Client: The target is an acylphosphatase from unclassified Elusimicrobiota.

Target sequence: MMRLKLRISGSVQGVGYRFFMQGLARRQDLTGWVRNCSNGDVETEAQGQKERLEDFILQLEKGHPWAQVSKIMREPLPEKILEKGFEIRF

Starting minibinder: MSEAEGEAMRRELSEVVFRIMDRFYRGKFTLGQIRDDMEEVFAIQKKLLAAGKITKEDAQDALLAIAFALRGYVKRVAERRSGLHR

This is the structural model for those sequences.
Amino acid sequence: MMRLKLRISGSVQGVGYRFFMQGLARRQDLTGWVRNCSNGDVETEAQGQKERLEDFILQLEKGHPWAQVSKIMREPLPEKILEKGFEIRF
Amino acid sequence: MSEAEGEAMRRELSEVVFRIMDRFYRGKFTLGQIRDDMEEVFAIQKKLLAAGKITKEDAQDALLAIAFALRGYVKRVAERRSGLHR
């Protein structure tokens, strides 16, 4: 069980990416949240099993037909106890 | 609408969108279920837009995500019928 902060750069806003990410995260049993940043990036905190987080990141990079991801920055974070669900922050 | 009410309704929006996308992902649904869910999305979005709690871009993103899930479902059905997986 681990928690990551991800900052996703590229052509990633305006293509339904936050909802795509929520669906993917929930199917992978990840908890956390996602939001659009004012600079055009997408930011997320995701928590779950390491293998599922790695699959999540791969799909974030390559799994959306209209998103063009140029970079994903990762930062380890402390786990959150009792976190449930994966939410979009509008 | 209060900030708390807005947040709750935005969560409700994301839940209905997720439900529609999940129906397409699993491939188990009726047209009536999709119709009813889409009516719910439009009703929620109308309230949130009128209250200024989501942008038009947020509403478009939600609909685009649903369209991509539908596209994925349609492609899988078409591939199975053509025998491309043999």

Consultant: All structures and changes in binding discussed here are computed predictions, not measurements.

Client: What does A62Y do to the binder?

Consultant: Predicted affinity falls sharply. In helix 3, A62 rests against target F19. Tyrosine also reaches target F90, but binder M21 loses F19 and binder I54 loses F90. The ring probably crowds a space suited to a small side chain.

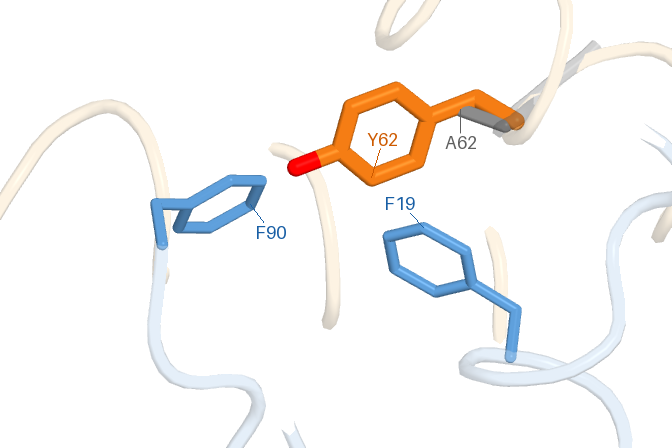
A62Y beside target F19 and F90, with the old side chain gray, the new one orange and target residues blue. Dashes in these pictures mark polar contacts in a single prediction; the discussion ignores those that don't recur across predictions.

Client: And S14Y, in helix 1?

Consultant: It is predicted to be very harmful. Serine only grazes target F19, Q22 and I88. Tyrosine lies against F19, I88 and F90 and hydrogen-bonds to the I88 backbone, yet binder M21 and I54 again lose their partners. The rigid ring may gain its contacts at its neighbors' expense.

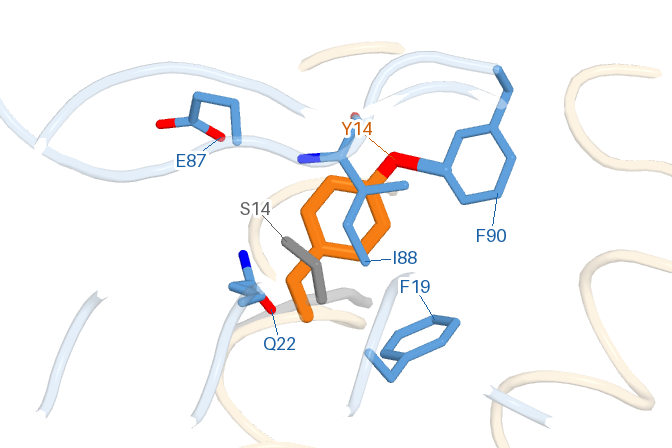
S14Y with target F19, Q22, I88 and F90.

Client: How does A62H+F68H fare?

Consultant: This mutant is far inferior by the score. Originally, A62 touches target F19, and F68, also in helix 3, meets target H64 and W66. Polar histidines may suit these aromatic surroundings poorly, but the mutant cannot be placed reliably, and neither replacement can be blamed alone.

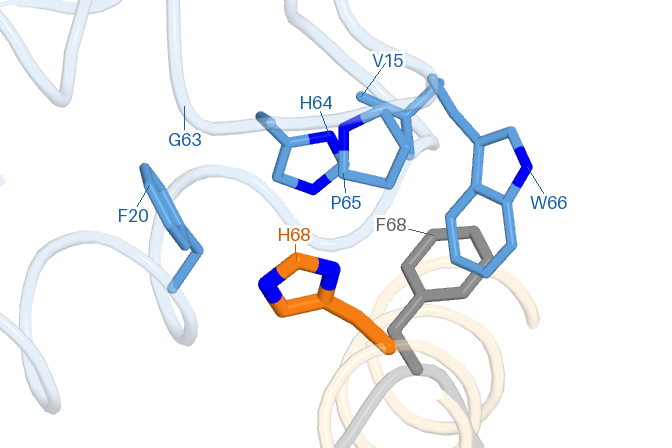
F68H near target F20, H64, P65 and W66.

Client: What about D61K+F68Y?

Consultant: Predicted affinity drops steeply, and the binding geometry is again uncertain. In helix 3, D61 forms a salt bridge with target R18 and touches G14, G16 and F19. Lysine could repel that arginine, though the hydroxyl added at binder position 68 may also matter.

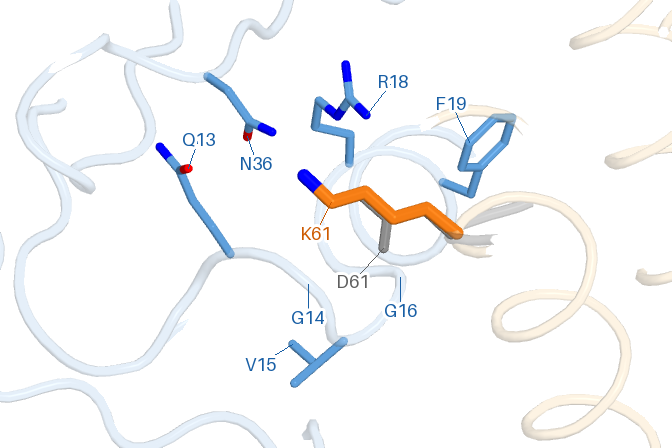
D61K, overlaid on the earlier design's pose, near target G14, G16, R18 and F19.

Client: Does M21F change anything?

Consultant: It is predicted to be harmful. M21, in helix 1, leans on target F19, and phenylalanine keeps that contact while adding G23. The contacts don't explain the loss, and the starting design remains the incumbent.

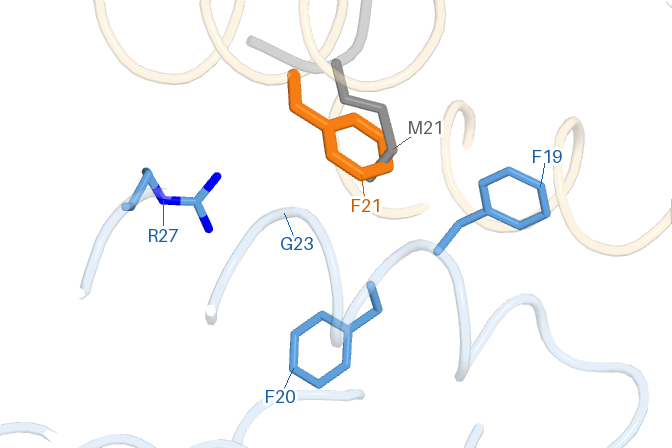
M21F beside target F19 and G23.

Client: And M21Q+E57Q?

Consultant: Predicted affinity rises, making this mutant the incumbent. Q21 trades methionine's nonpolar contact for a hydrogen bond to the backbone of target F19. In helix 3, Q57 settles against target G14, whereas glutamate has no lasting partner. Binder F68 loses target W66. The neutral amides may fit better, but their contributions cannot be separated.

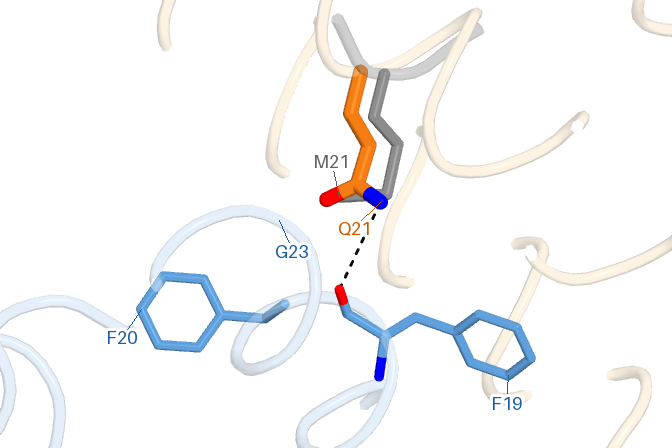
M21Q with target F19, F20 and G23.

Client: What happens with E15D+F18Y, both in helix 1?

Consultant: The pair is predicted to be harmless, without improving on the incumbent. D15 keeps glutamate's salt bridge to target R26 and its proximity to the like-charged E87. Y18 covers target G23 and R26 as phenylalanine does. Retaining an acid and a ring seems sufficient, and the incumbent stays.

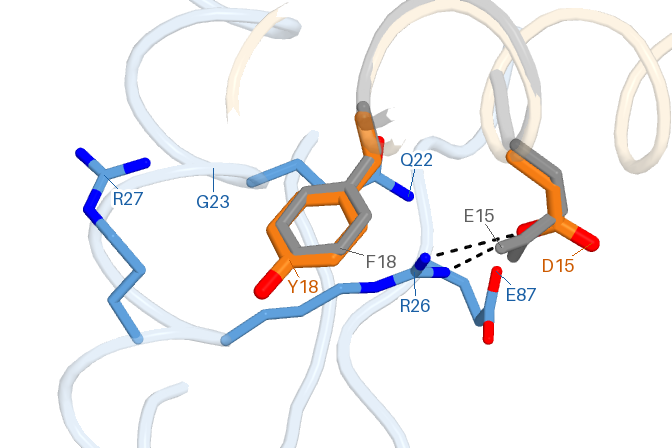
E15D+F18Y with target G23, R26 and E87.

Client: How about R71K, in helix 3?

Consultant: Predicted affinity is essentially unchanged. Arginine rests on target P65, while lysine only brushes P65 and W66, so that contact appears to matter little. Binder F68 regains W66 here, as in the previous mutant, without evident benefit. Lysine is not adopted.

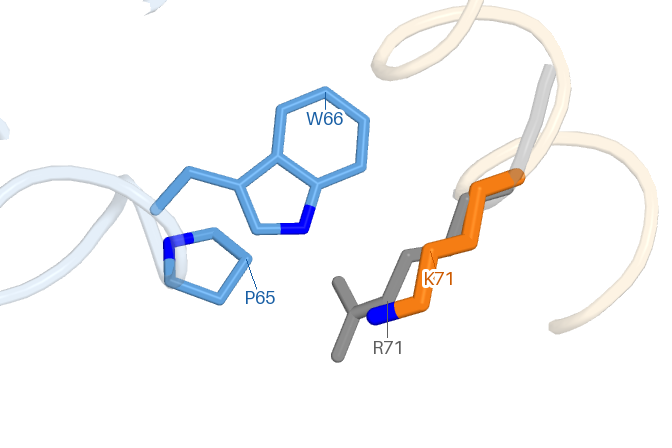
R71K near target P65 and W66.

Client: What does R10I do?

Consultant: Predicted affinity falls a long way. Both side chains touch target F90 from helix 1, so the contacts offer no explanation. Arginine may supply a cation–aromatic attraction that isoleucine cannot.

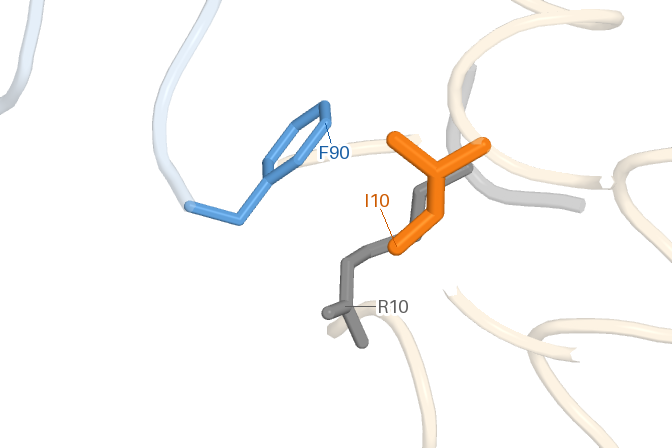
R10I beside target F90.

Client: And L13R, in the same helix?

Consultant: It is far inferior to the incumbent by the score. Leucine has no stable target contact. Arginine reaches target F19, but binder I54 loses F90 and binder Q57 loses G14. A long, charged side chain here may disturb how the binder sits.

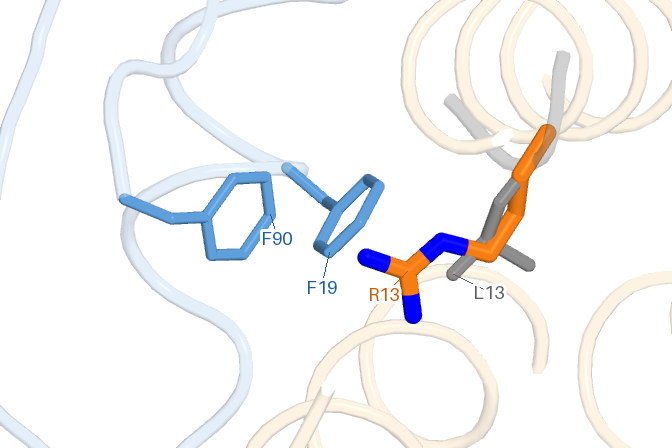
L13R near target F19 and F90.

Client: What comes of R10E+D61N?

Consultant: The combination is predicted to be very harmful. E10 still touches target F90, with its charge reversed. In the incumbent, D61 hydrogen-bonds to the backbone of target V15 and G16 besides pairing with R18. Asparagine loses those bonds and F19, retaining only contact with G14 and G16. Binder F68 and R71 also lose target F20 and P65, respectively. Either replacement could be responsible.

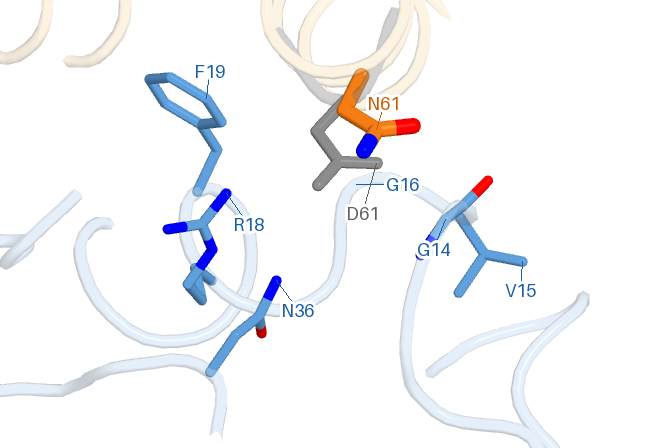
D61N with target G14, V15, G16 and R18.

Client: How does S14Q compare?

Consultant: It is superior by the score and becomes the incumbent. Where serine barely reaches, glutamine lies against target Q22, I88 and F90, hydrogen-bonding to Q22 and the I88 backbone. Binder F68 also recovers W66. Tyrosine makes that backbone bond too, so the advantage probably lies in a slimmer, flexible side chain that also bonds to Q22 and leaves neighboring contacts intact.

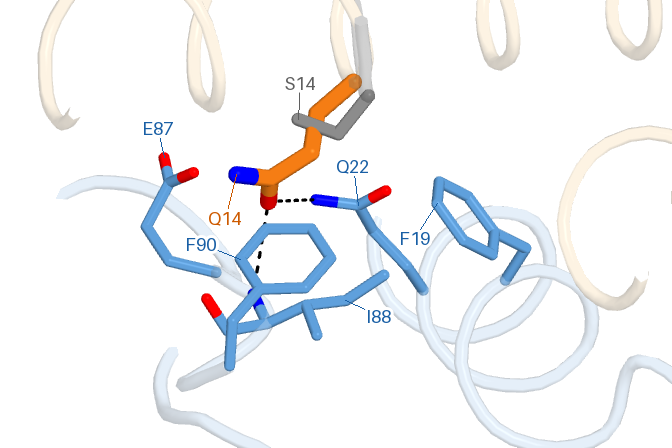
S14Q with target Q22, I88 and F90.

Client: What about L64I, in helix 3?

Consultant: It is predicted to be harmless, and the incumbent stands. Leucine touches target V15, and isoleucine adds G16 and W66 for no clear gain. Either hydrophobic shape seems to serve against these loops.

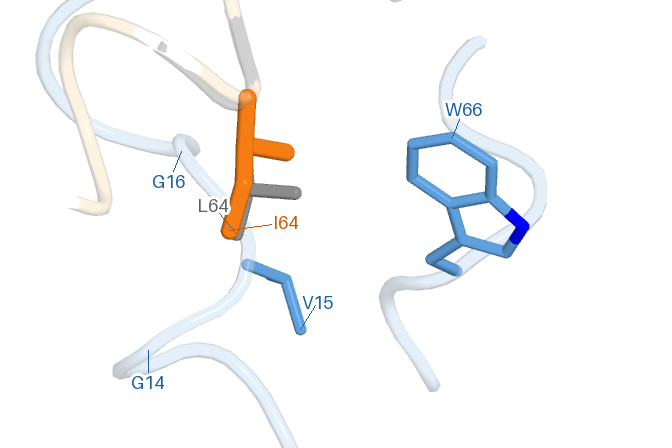
L64I with target V15, G16 and W66.

Client: And I54Q+Q57E?

Consultant: Predicted affinity falls. I54, in the binder loop before helix 3, rests on target F90, and glutamine gives up that contact. Restoring glutamate at 57 forfeits target G14, and binder Q14 also loses F90. These lost contacts plausibly explain the decline, though each replacement's share is unknown.

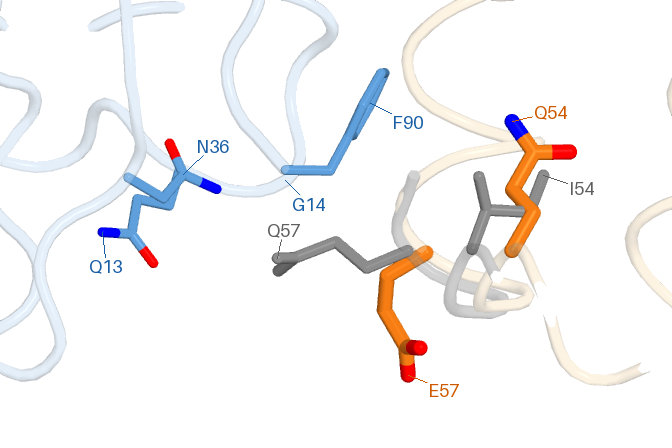
I54Q+Q57E near target G14 and F90.

Client: Does V77A matter?

Consultant: Predicted affinity holds about level. Neither side chain makes lasting contact with the target from this late part of helix 3, which probably explains the tolerance. Valine stays.

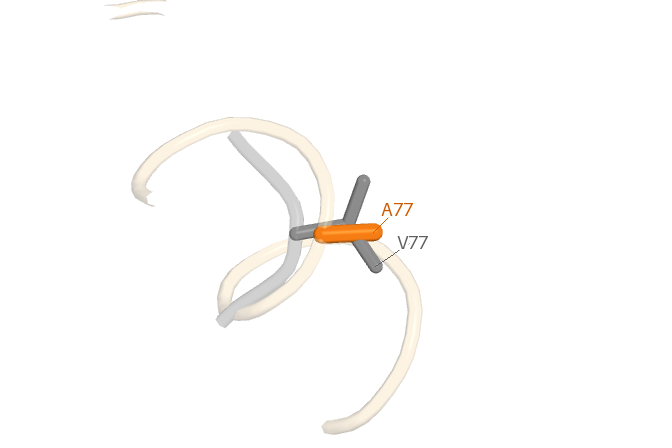
V77A, with no target residue close enough to draw.

Client: What does D61Q do?

Consultant: This mutant is inferior by the score. Glutamine still touches target G14 and G16, but the R18 salt bridge becomes a hydrogen bond, and the backbone bonds and F19 contact disappear. Binder Q14 loses F90 too. This single replacement suggests that a short, charged side chain matters here, consistent with the lysine and asparagine mutants.

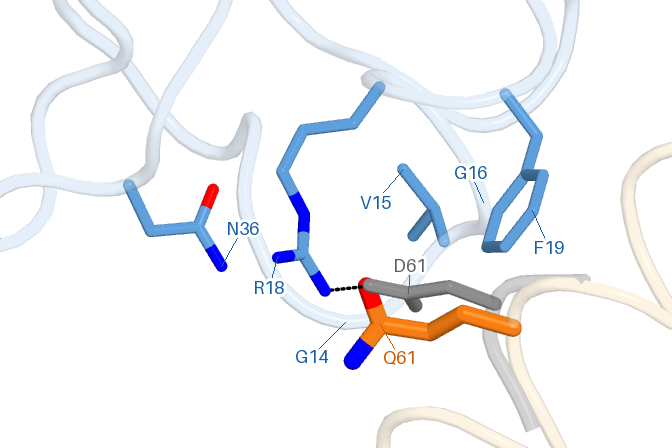
D61Q with target G14, V15, G16 and R18.

Client: And R71I?

Consultant: It is predicted to be harmless and leaves the incumbent in place. Isoleucine gives up arginine's contact with target P65 entirely. As with lysine, the result suggests that this position contributes little.

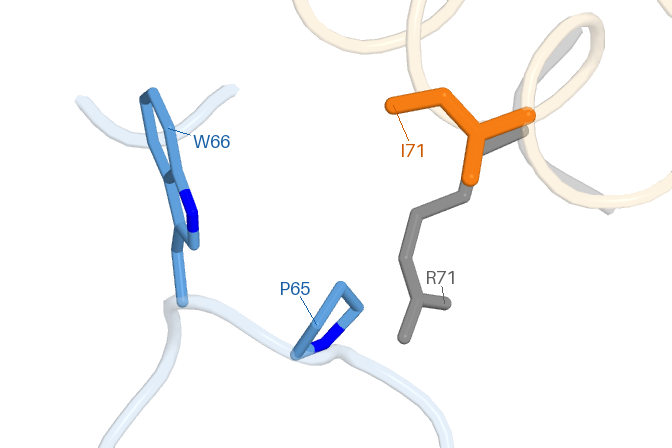
R71I near target P65 and W66.

Client: How does I54E fare?

Consultant: Predicted affinity falls. Glutamate abandons target F90, and binder Q14 loses it as well. Both polar replacements at 54 show this pattern, suggesting that the aromatic ring needs a hydrophobic partner. Since this mutant retains Q57, the earlier decline with I54Q+Q57E need not come from position 57.

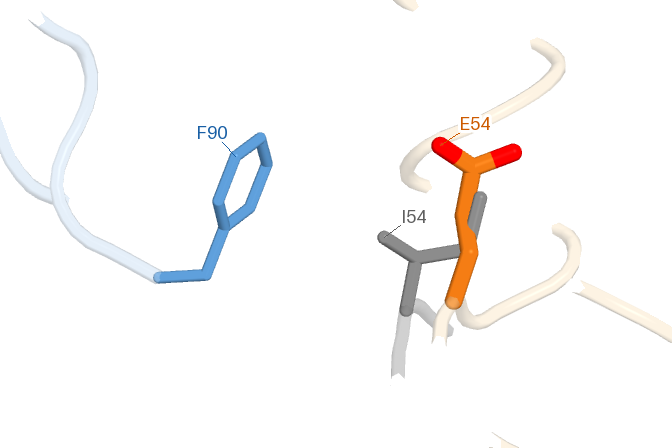
I54E beside target F90.

Client: Which design is best overall?

Consultant: The incumbent, carrying S14Q+M21Q+E57Q. It is far superior to the start by the score, and its interface is modelled with confidence.

Final sequence: MSEAEGEAMRRELQEVVFRIQDRFYRGKFTLGQIRDDMEEVFAIQKKLLAAGKITKQDAQDALLAIAFALRGYVKRVAERRSGLHR

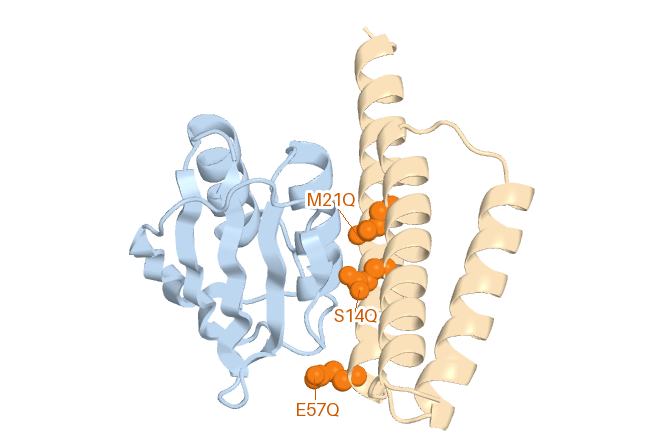
The final complex, with the target pale blue, the binder pale orange and side chains that differ from the start as orange spheres.

Client: What does this target want from a binder?

Consultant: The predictions favor aspartate at binder position 61, facing target R18 and the V15–G16 backbone, with arginine at 10 and hydrophobic isoleucine at 54 against target F90. They favor glutamine at 14, bonding to target Q22 and I88, and the glutamine pair at 21 and 57, meeting target F19 and G14.

Near target R26, either acid at binder position 15 and either phenylalanine or tyrosine at 18 appear acceptable. Position 64 takes leucine or isoleucine, while 71 and 77 tolerate the changes tried. F68 is worth retaining against the target's aromatic patch, although it is never replaced alone.

The predictions disfavor bulky rings at binder positions 14, 21 and 62, arginine at 13, polar residues at 54, and giving up R10 or D61. Around target F19, adding bulk to gain a contact repeatedly lowers predicted affinity.